Q: The target is UPF0058 protein MJ1205 from Methanococcales: MHKDELIQLHQLLIYLRKYIEKKYNCDNNEFKEYDELNIYPHHIHRTKAEHIYTIFLLSSIIAKILSDNGKIPRSVSNLLRVSGEKIKKEIQRKRCKIKNTNT

The starting minibinder is: DEDDDEKIKAKLAAVVQNLKRFVDLIRNSDDDDDDYRRRLKSILRPLSIILRALADDDDDDVERLLRRLIRFLRRAIND

Computed backbone of the complex, before any changes:
């Protein structure tokens, strides 16, 4: 239940992505890192942490495109990237803990 | 083209209307991990900056939708 609003924020960023891709004629490669995760809003079985990570990653790419076009400071994208990487490391650490306890 | 634009705008409007519950979830936490909630709070100001930059575009319909969301996010940040 509490995951629902995370999914809504994730969906917002998808629609902002589509709007930005159309407006700025983005290279198809700009969102490759996000697409390779294969974590999309309709994947309701994904964890809250996975959705939060993709939210930060996707928003950082959007901010990078806006920064490249002179609309916002680069620091906005950098902040989002750093915040996302901390969550990514925590997801990977928890995954490693689970494997170690099974041995 | 214009049909695709209208679909994007309609979905944006629906999401903007639902994000009130997102703010309430962040503020009234019974979440499993307070660290994730604190980090998610940290998106509000960067997201407001992104939305404001997009609201300065020439598309009046998108501008109106995004300004509603920015106003909503400002309440969450200030609270």
């Amino acid at each position: 239940m509490h995951k629902d609003e995370l999914i809504q924020l994730h969906q917002l960023l998808i629609y902002l992505r589509k709007y930005i891709e159309k407006k700025y004629n983005c290279d198809n490669n700009e969102f490759k890192e996000y697409d390779e995760l294969n974590i999309y809003p309709h994947h309701i079985h994904r964890t809250k942490a996975e959705h939060i990570y993709t939210i930060f990653l996707l928003s950082s790419i959007i901010a990078k495109i806006l920064s490249d076009n002179g609309k916002i400071p680069r620091s906005v994208s950098n902040l989002l990237r750093v915040s996302g990487e901390k969550i990514k490391k925590e997801i990977q650490r928890k995954r490693c803990k689970i494997k170690n306890t099974n041995t | 083209d214009e049909d695709d634009d209208e679909k994007i705008k309609a979905k944006l409007a629906a999401v903007v209307q639902n994000l009130k519950r997102f703010v309430d979830l962040i503020r009234n936490s019974d979440d499993d991990d307070d660290d994730y909630r604190r980090r998610l709070k940290s998106i509000l100001r960067p997201l407001s900056i992104i939305l404001r930059a997009l609201a300065d575009d020439d598309d009046d319909d998108v501008e109106r939708l995004l300004r509603r969301l920015i106003r909503f996010l400002r309440r969450a940040i200030n609270d």

A: All structures and binding changes here are computed predictions, not measurements.

Q: Suppose I8V and I43F are introduced into the binder. What happens to its binding?

A: It is predicted to weaken. The binder's Ile8 grazes the target's Tyr15 and Lys18, and valine keeps no steady contact. Phe43 spreads from the target's Phe56 to Leu9, Leu13, Ile55, Ser59 and Leu80, but the binder's Leu19 and Leu40 each lose a contact, perhaps displaced by the ring.

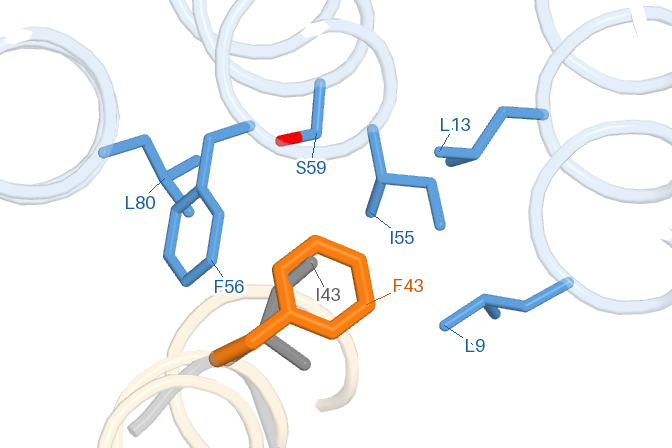
I43F near the target's Leu9, Phe56 and Leu80, with the old side chain gray, the new one orange and target residues blue. The close-ups each come from a single predicted structure, whose polar contacts are dashed; the text counts only contacts that most of the models share.

Q: If K11V and I50L go in instead, is the complex more or less stable?

A: Far less stable in the prediction, with no reliable placement for the binder. Originally its Lys11 rests on the target's Tyr15, and its Ile50 on Ala63 and Leu66. Shortening one or reshaping the other could spoil the fit.

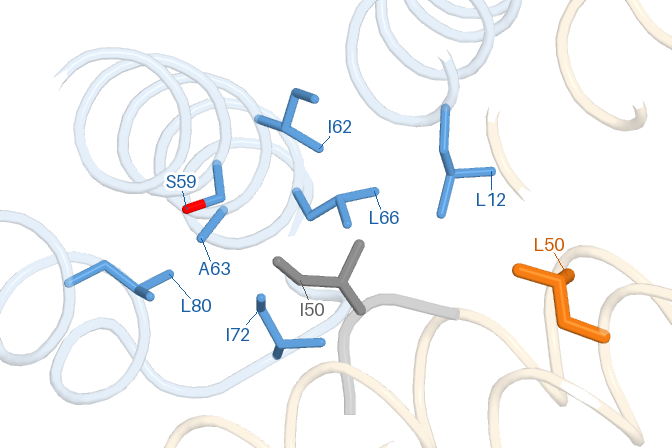
I50L, overlaid on the earlier pose, near the target's Ala63 and Leu66.

Q: Can R21I with D35F be regarded as beneficial for engaging the target?

A: No, the pair is predicted to be very detrimental, leaving the binding arrangement uncertain. It removes the binder's Asp35 from beside the target's like-charged Glu90, but also sacrifices the salt bridge from Arg21 to the target's Glu5. Greasy side chains may suit these charged surroundings poorly.

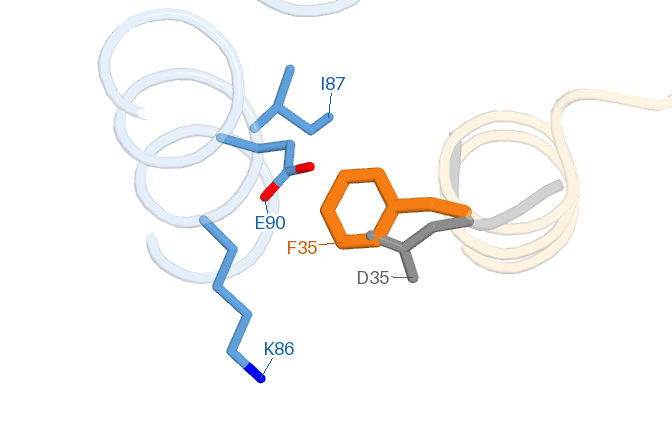
D35F near the target's Lys86, Ile87 and Glu90.

Q: What would V15F and R39D do to binding?

A: Probably very little. The binder's Phe15 keeps valine's contact with the target's Leu12 but loses Tyr15. Asp39 replaces a salt bridge to the target's Glu90 with a like-charge encounter. The contacts don't explain why this is tolerated.

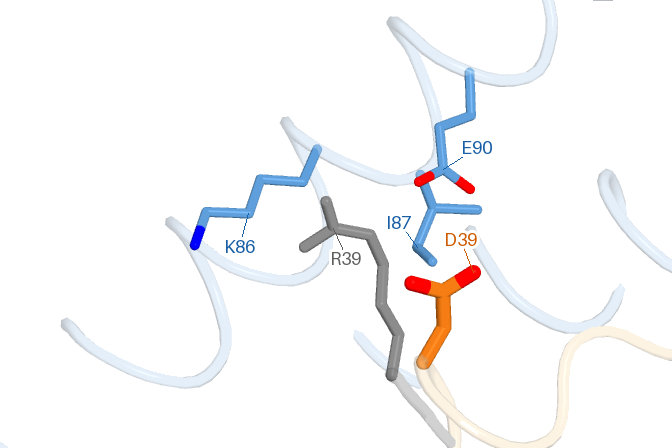
R39D near the target's Lys86, Ile87 and Glu90.

Q: With I43L and P46Q, is the complex more or less stable?

A: It is expected to be much less stable, and no dependable pose emerges. In the running best, Ile43 meets the target's Phe56, and Pro46 its Leu79 and Leu80. A polar glutamine may be unwelcome against those leucines, though its effect isn't isolated.

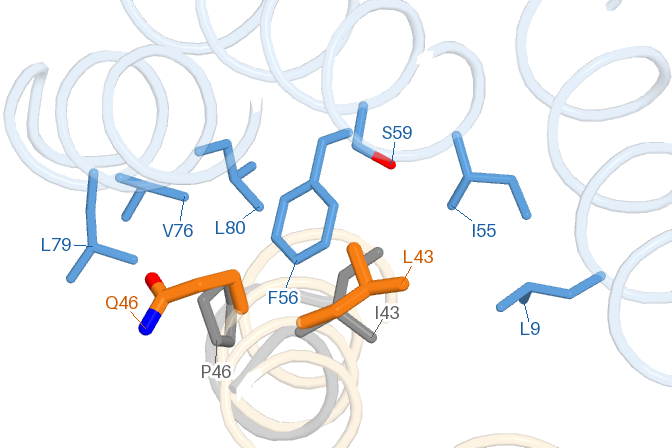
I43L and P46Q near the target's Phe56, Leu79 and Leu80.

Q: Are L47M and I49L beneficial?

A: No, they are predicted to be detrimental, and the mutant's position is uncertain. The binder's Leu47 only brushes the target's Leu9 and Leu13, while Ile49 sits against its Ile72 and Val76. Both replacements remain hydrophobic, suggesting that shape matters too.

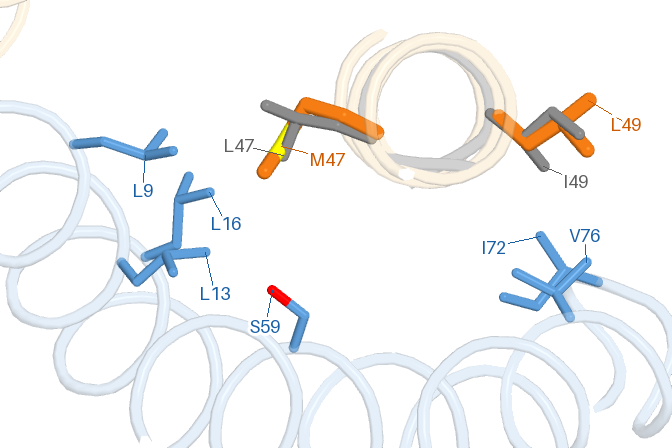
L47M and I49L near the target's Leu9, Leu13, Ile72 and Val76.

Q: Suppose the binder takes V15L and Y36M. How does binding respond?

A: It probably weakens. The binder's Leu15 still meets the target's Leu12 and Tyr15, and Met36 retains tyrosine's partners, Ala49 and Ile52. The binder's Leu19 slips off the target's Gln8, but that also happens with the harmless V15F and R39D, so the cause is unclear.

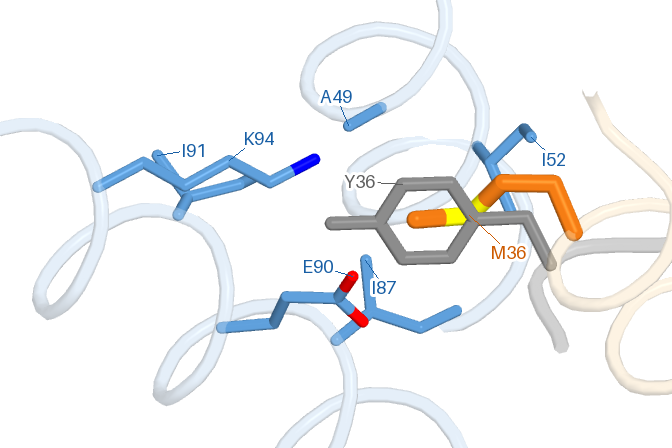
Y36M near the target's Ala49 and Ile52.

Q: Would I43L with L54I make the complex more or less stable?

A: Less stable, by prediction. Leu43 keeps the target's Phe56. The binder's Leu54 reaches the target's Leu16, Tyr19, Ile20 and Leu66, whereas isoleucine keeps only Tyr19 and Ile20, and the binder's Val62 also leaves Tyr19. Branching nearer the backbone may fill this hydrophobic patch less well.

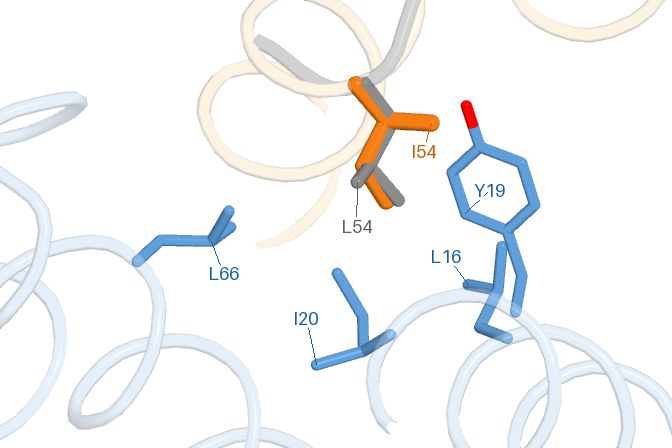
L54I near the target's Leu16, Tyr19, Ile20 and Leu66.

Q: Do F22H and L51F help engage the target?

A: No, the prediction is unfavorable, with no trustworthy docking. In the running best, Phe22 lies on the target's Glu5 and Leu9, and Leu51 on its Leu16. Histidine may be too polar for the first site, or phenylalanine too bulky for the second.

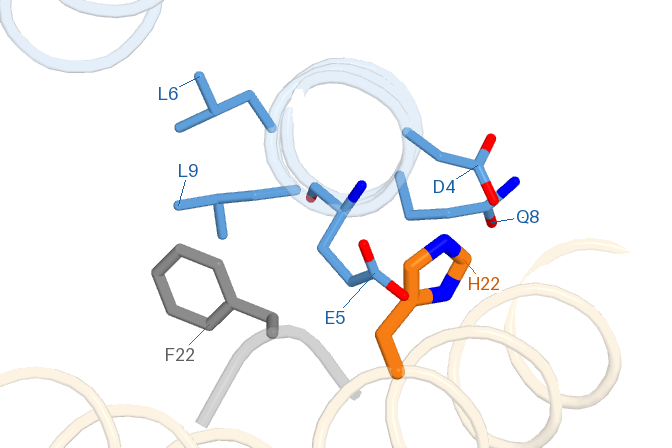
F22H, overlaid on the earlier pose, near the target's Glu5 and Leu9.

Q: What happens to binding with Y36W and I50R?

A: It likely weakens sharply, and the binder finds no convincing position. Tryptophan enlarges the ring that rests on the target's Ala49 and Ile52. Arginine brings charge to where the binder's Ile50 meets the target's nonpolar Ala63 and Leu66, a plausible penalty.

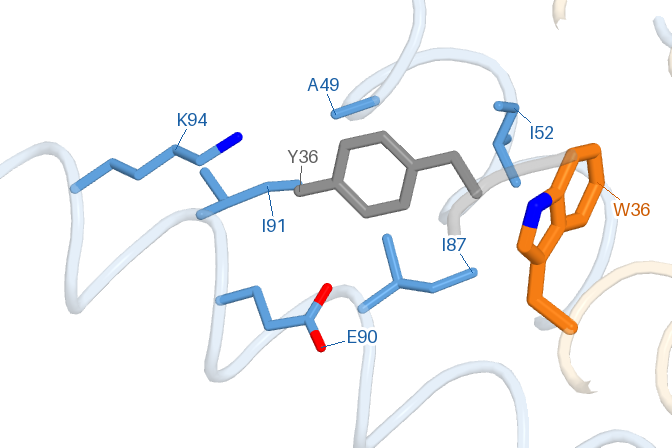
Y36W, overlaid on the earlier pose, near the target's Ala49 and Ile52.

Q: If V15K and L69I go in, how stable is the complex?

A: About equally stable, as modelled. The binder's Lys15 gives up the target's Leu12 but keeps Tyr15, touches Gln11 and hydrogen-bonds to Gln8. Ile69 loosens leucine's hold on the target's Leu12. The new polar contact may offset the lost packing.

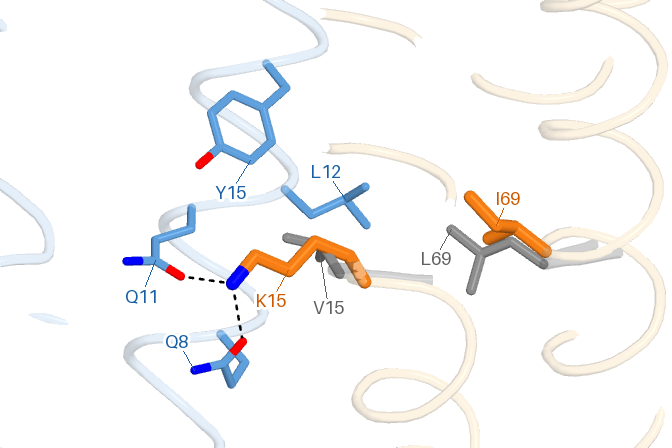
V15K and L69I near the target's Gln8, Gln11, Leu12 and Tyr15.

Q: Can L25R with D58A be considered beneficial?

A: Yes, it is predicted to be, and this mutant becomes the running best. The binder's Leu25 merely lies against the target's Glu5; arginine adds a salt bridge there and reaches His2. In a loop, Ala58 skims the target's Tyr19 and Lys23, where aspartate had no steady contact, although the binder's Asp57 loses its salt bridge to Lys23. Either change could supply the gain.

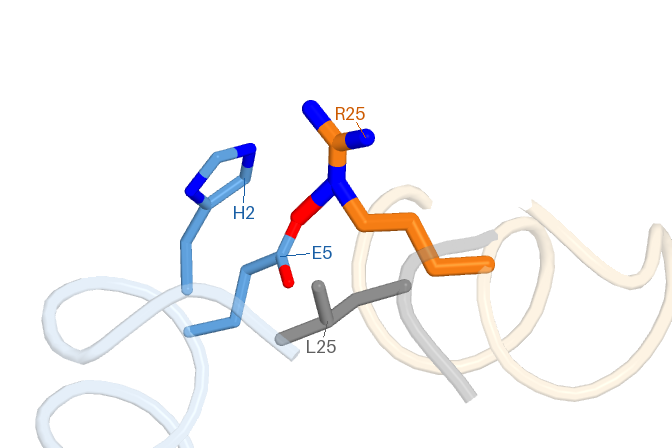
L25R near the target's His2 and Glu5.

Q: Suppose I8L and L73F are added to that design. What happens?

A: Binding likely improves, so both carry forward into the running best. The binder's Ile8 now touches the target's Lys18 and Lys22; leucine lies across Tyr15, Lys18 and Tyr19, plausibly gaining from the two aromatic rings. Elsewhere, the binder's Val15 gains the target's Gln8, and Ile43 its Leu80. Position 73 has no steady target contact with either residue, so any contribution is probably indirect.

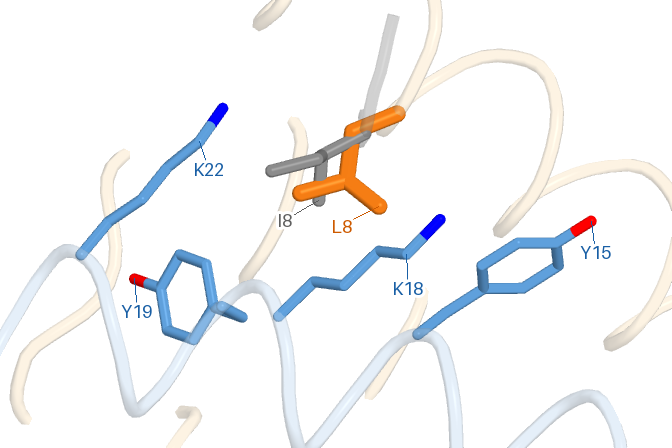
I8L near the target's Tyr15, Lys18, Tyr19 and Lys22.

Q: Is the complex more or less stable with N18Y and I43L?

A: Its predicted stability is about the same. The binder's Tyr18 trades asparagine's hydrogen bond to the target's Gln8 for packing across Glu5 and Gln8. Leu43 keeps the target's Phe56 but loses Leu80. Its earlier appearances may therefore have suffered mainly from the accompanying changes.

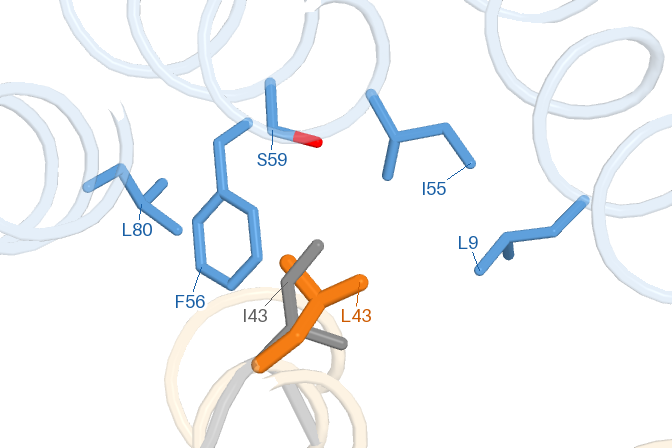
I43L near the target's Phe56 and Leu80.

Q: Are V15L and S42F good for engagement?

A: No, they are computed to be detrimental. The binder's Val15 nestles among the target's Gln8, Gln11, Leu12 and Tyr15, while leucine keeps only Gln11. Phe42 loses serine's slight touch on the target's Phe56. The binder's Leu8, Lys11 and Ile43 also shed contacts, suggesting a shifted fit.

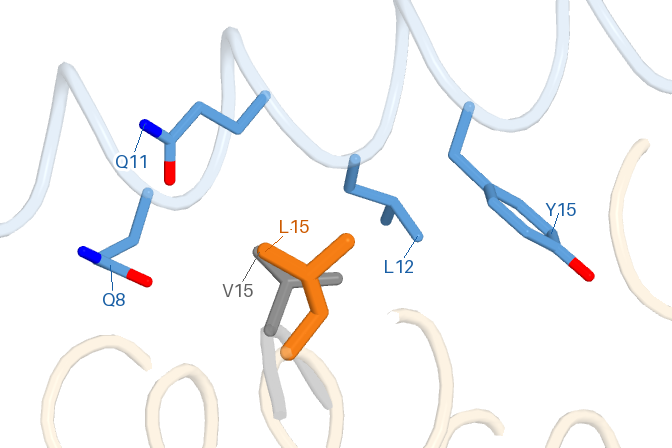
V15L near the target's Gln8, Gln11, Leu12 and Tyr15.

Q: What would S42Q and A53Q do to binding?

A: Probably little at all. The binder's Gln42 brushes the target's Ser83 instead of Phe56. Gln53 settles against the target's Lys71 and Ile72, which alanine only grazes, while the binder's Arg25 packs less against Glu5. Both sites appear peripheral enough to accept a longer polar side chain.

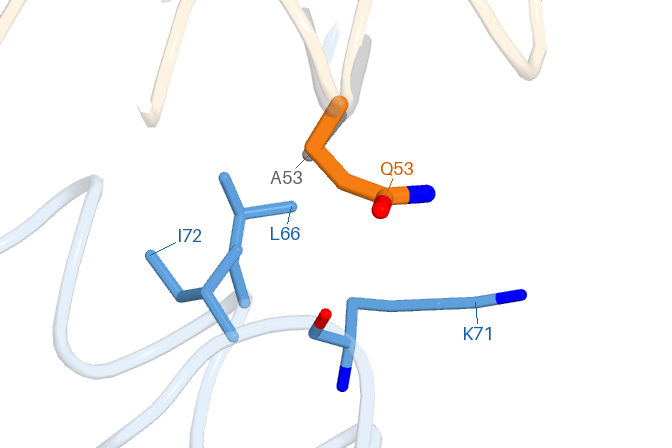
A53Q near the target's Leu66, Lys71 and Ile72.

Q: If L8I and L69I go in, is the complex more or less stable?

A: Less stable, the prediction says. Restoring isoleucine at binder position 8 loses the target's Tyr15, and the binder's Val15 and Leu19 lose contacts too. Ile69 still meets the target's Leu12 and was tolerated alongside V15K, so position 8 is the likelier cause.

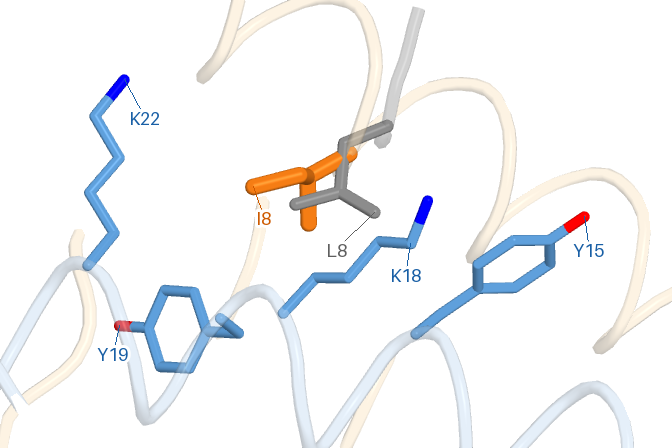
L8I near the target's Tyr15, Lys18, Tyr19 and Lys22.

Q: Can R25M with D57G be regarded as beneficial?

A: No, it is predicted to be inconsequential. The binder's Met25 stays against the target's Met1 and Glu5, without His2 or the salt bridge. Gly57 keeps a backbone hydrogen bond to the target's Lys23 but drops aspartate's links to Tyr24 and Lys71. These polar contacts seem dispensable, so the salt bridge may not explain the earlier gain.

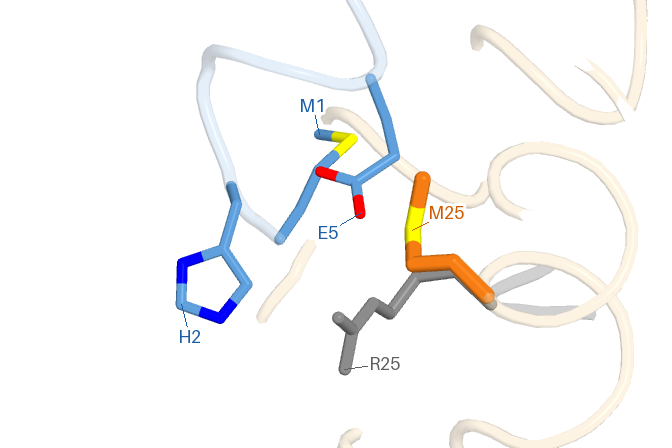
R25M near the target's Met1, His2 and Glu5.

Q: Which design is best overall?

A: The one carrying I8L, L25R, D58A and L73F, predicted to bind far better than the start, with a confidently modelled interface: DEDDDEKLKAKLAAVVQNLKRFVDRIRNSDDDDDDYRRRLKSILRPLSIILRALADDADDDVERLLRRLIRFFRRAIND

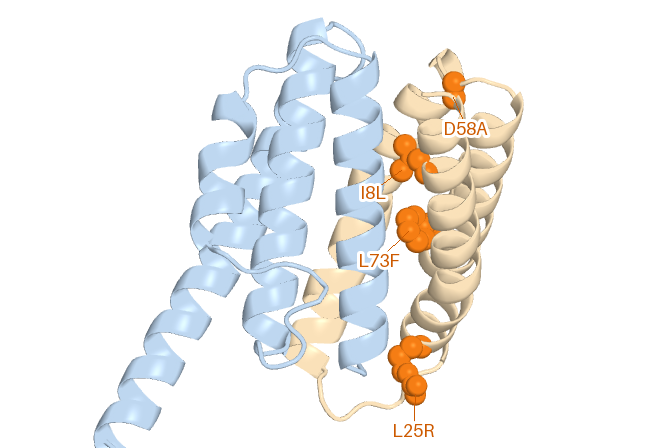
The final complex, with the target pale blue, the binder pale orange and the changed side chains as orange spheres.

Q: What does this target want from a binder?

A: The predictions favor closely fitted hydrophobic side chains, though paired changes leave individual credit uncertain. On the binder's first helix, that means Leu8 against the target's Tyr15 and Tyr19, and Val15, Leu19 and Phe22 along its Leu9, Leu12 and neighbors. On the second helix, Tyr36 and Leu40 cover the target's Ile52, Ile43 its Phe56, Pro46 its Leu80, and Ile49 its Ile72 and Val76. The binder's Ile50, Leu51 and Leu54 fill the patch around the target's Leu16 and Leu66.

The edges look more forgiving. A long arginine or methionine at binder position 25 suits the target's N-terminus, and the salt bridges from positions 39 and 57 appear optional. The predictions disfavor mutants that put polar residues at 22, 46 or 50, larger rings at 36, 43 or 51, or leucine at 15. Even swapping leucine and isoleucine deserves caution, especially at 8, 49, 50 and 54.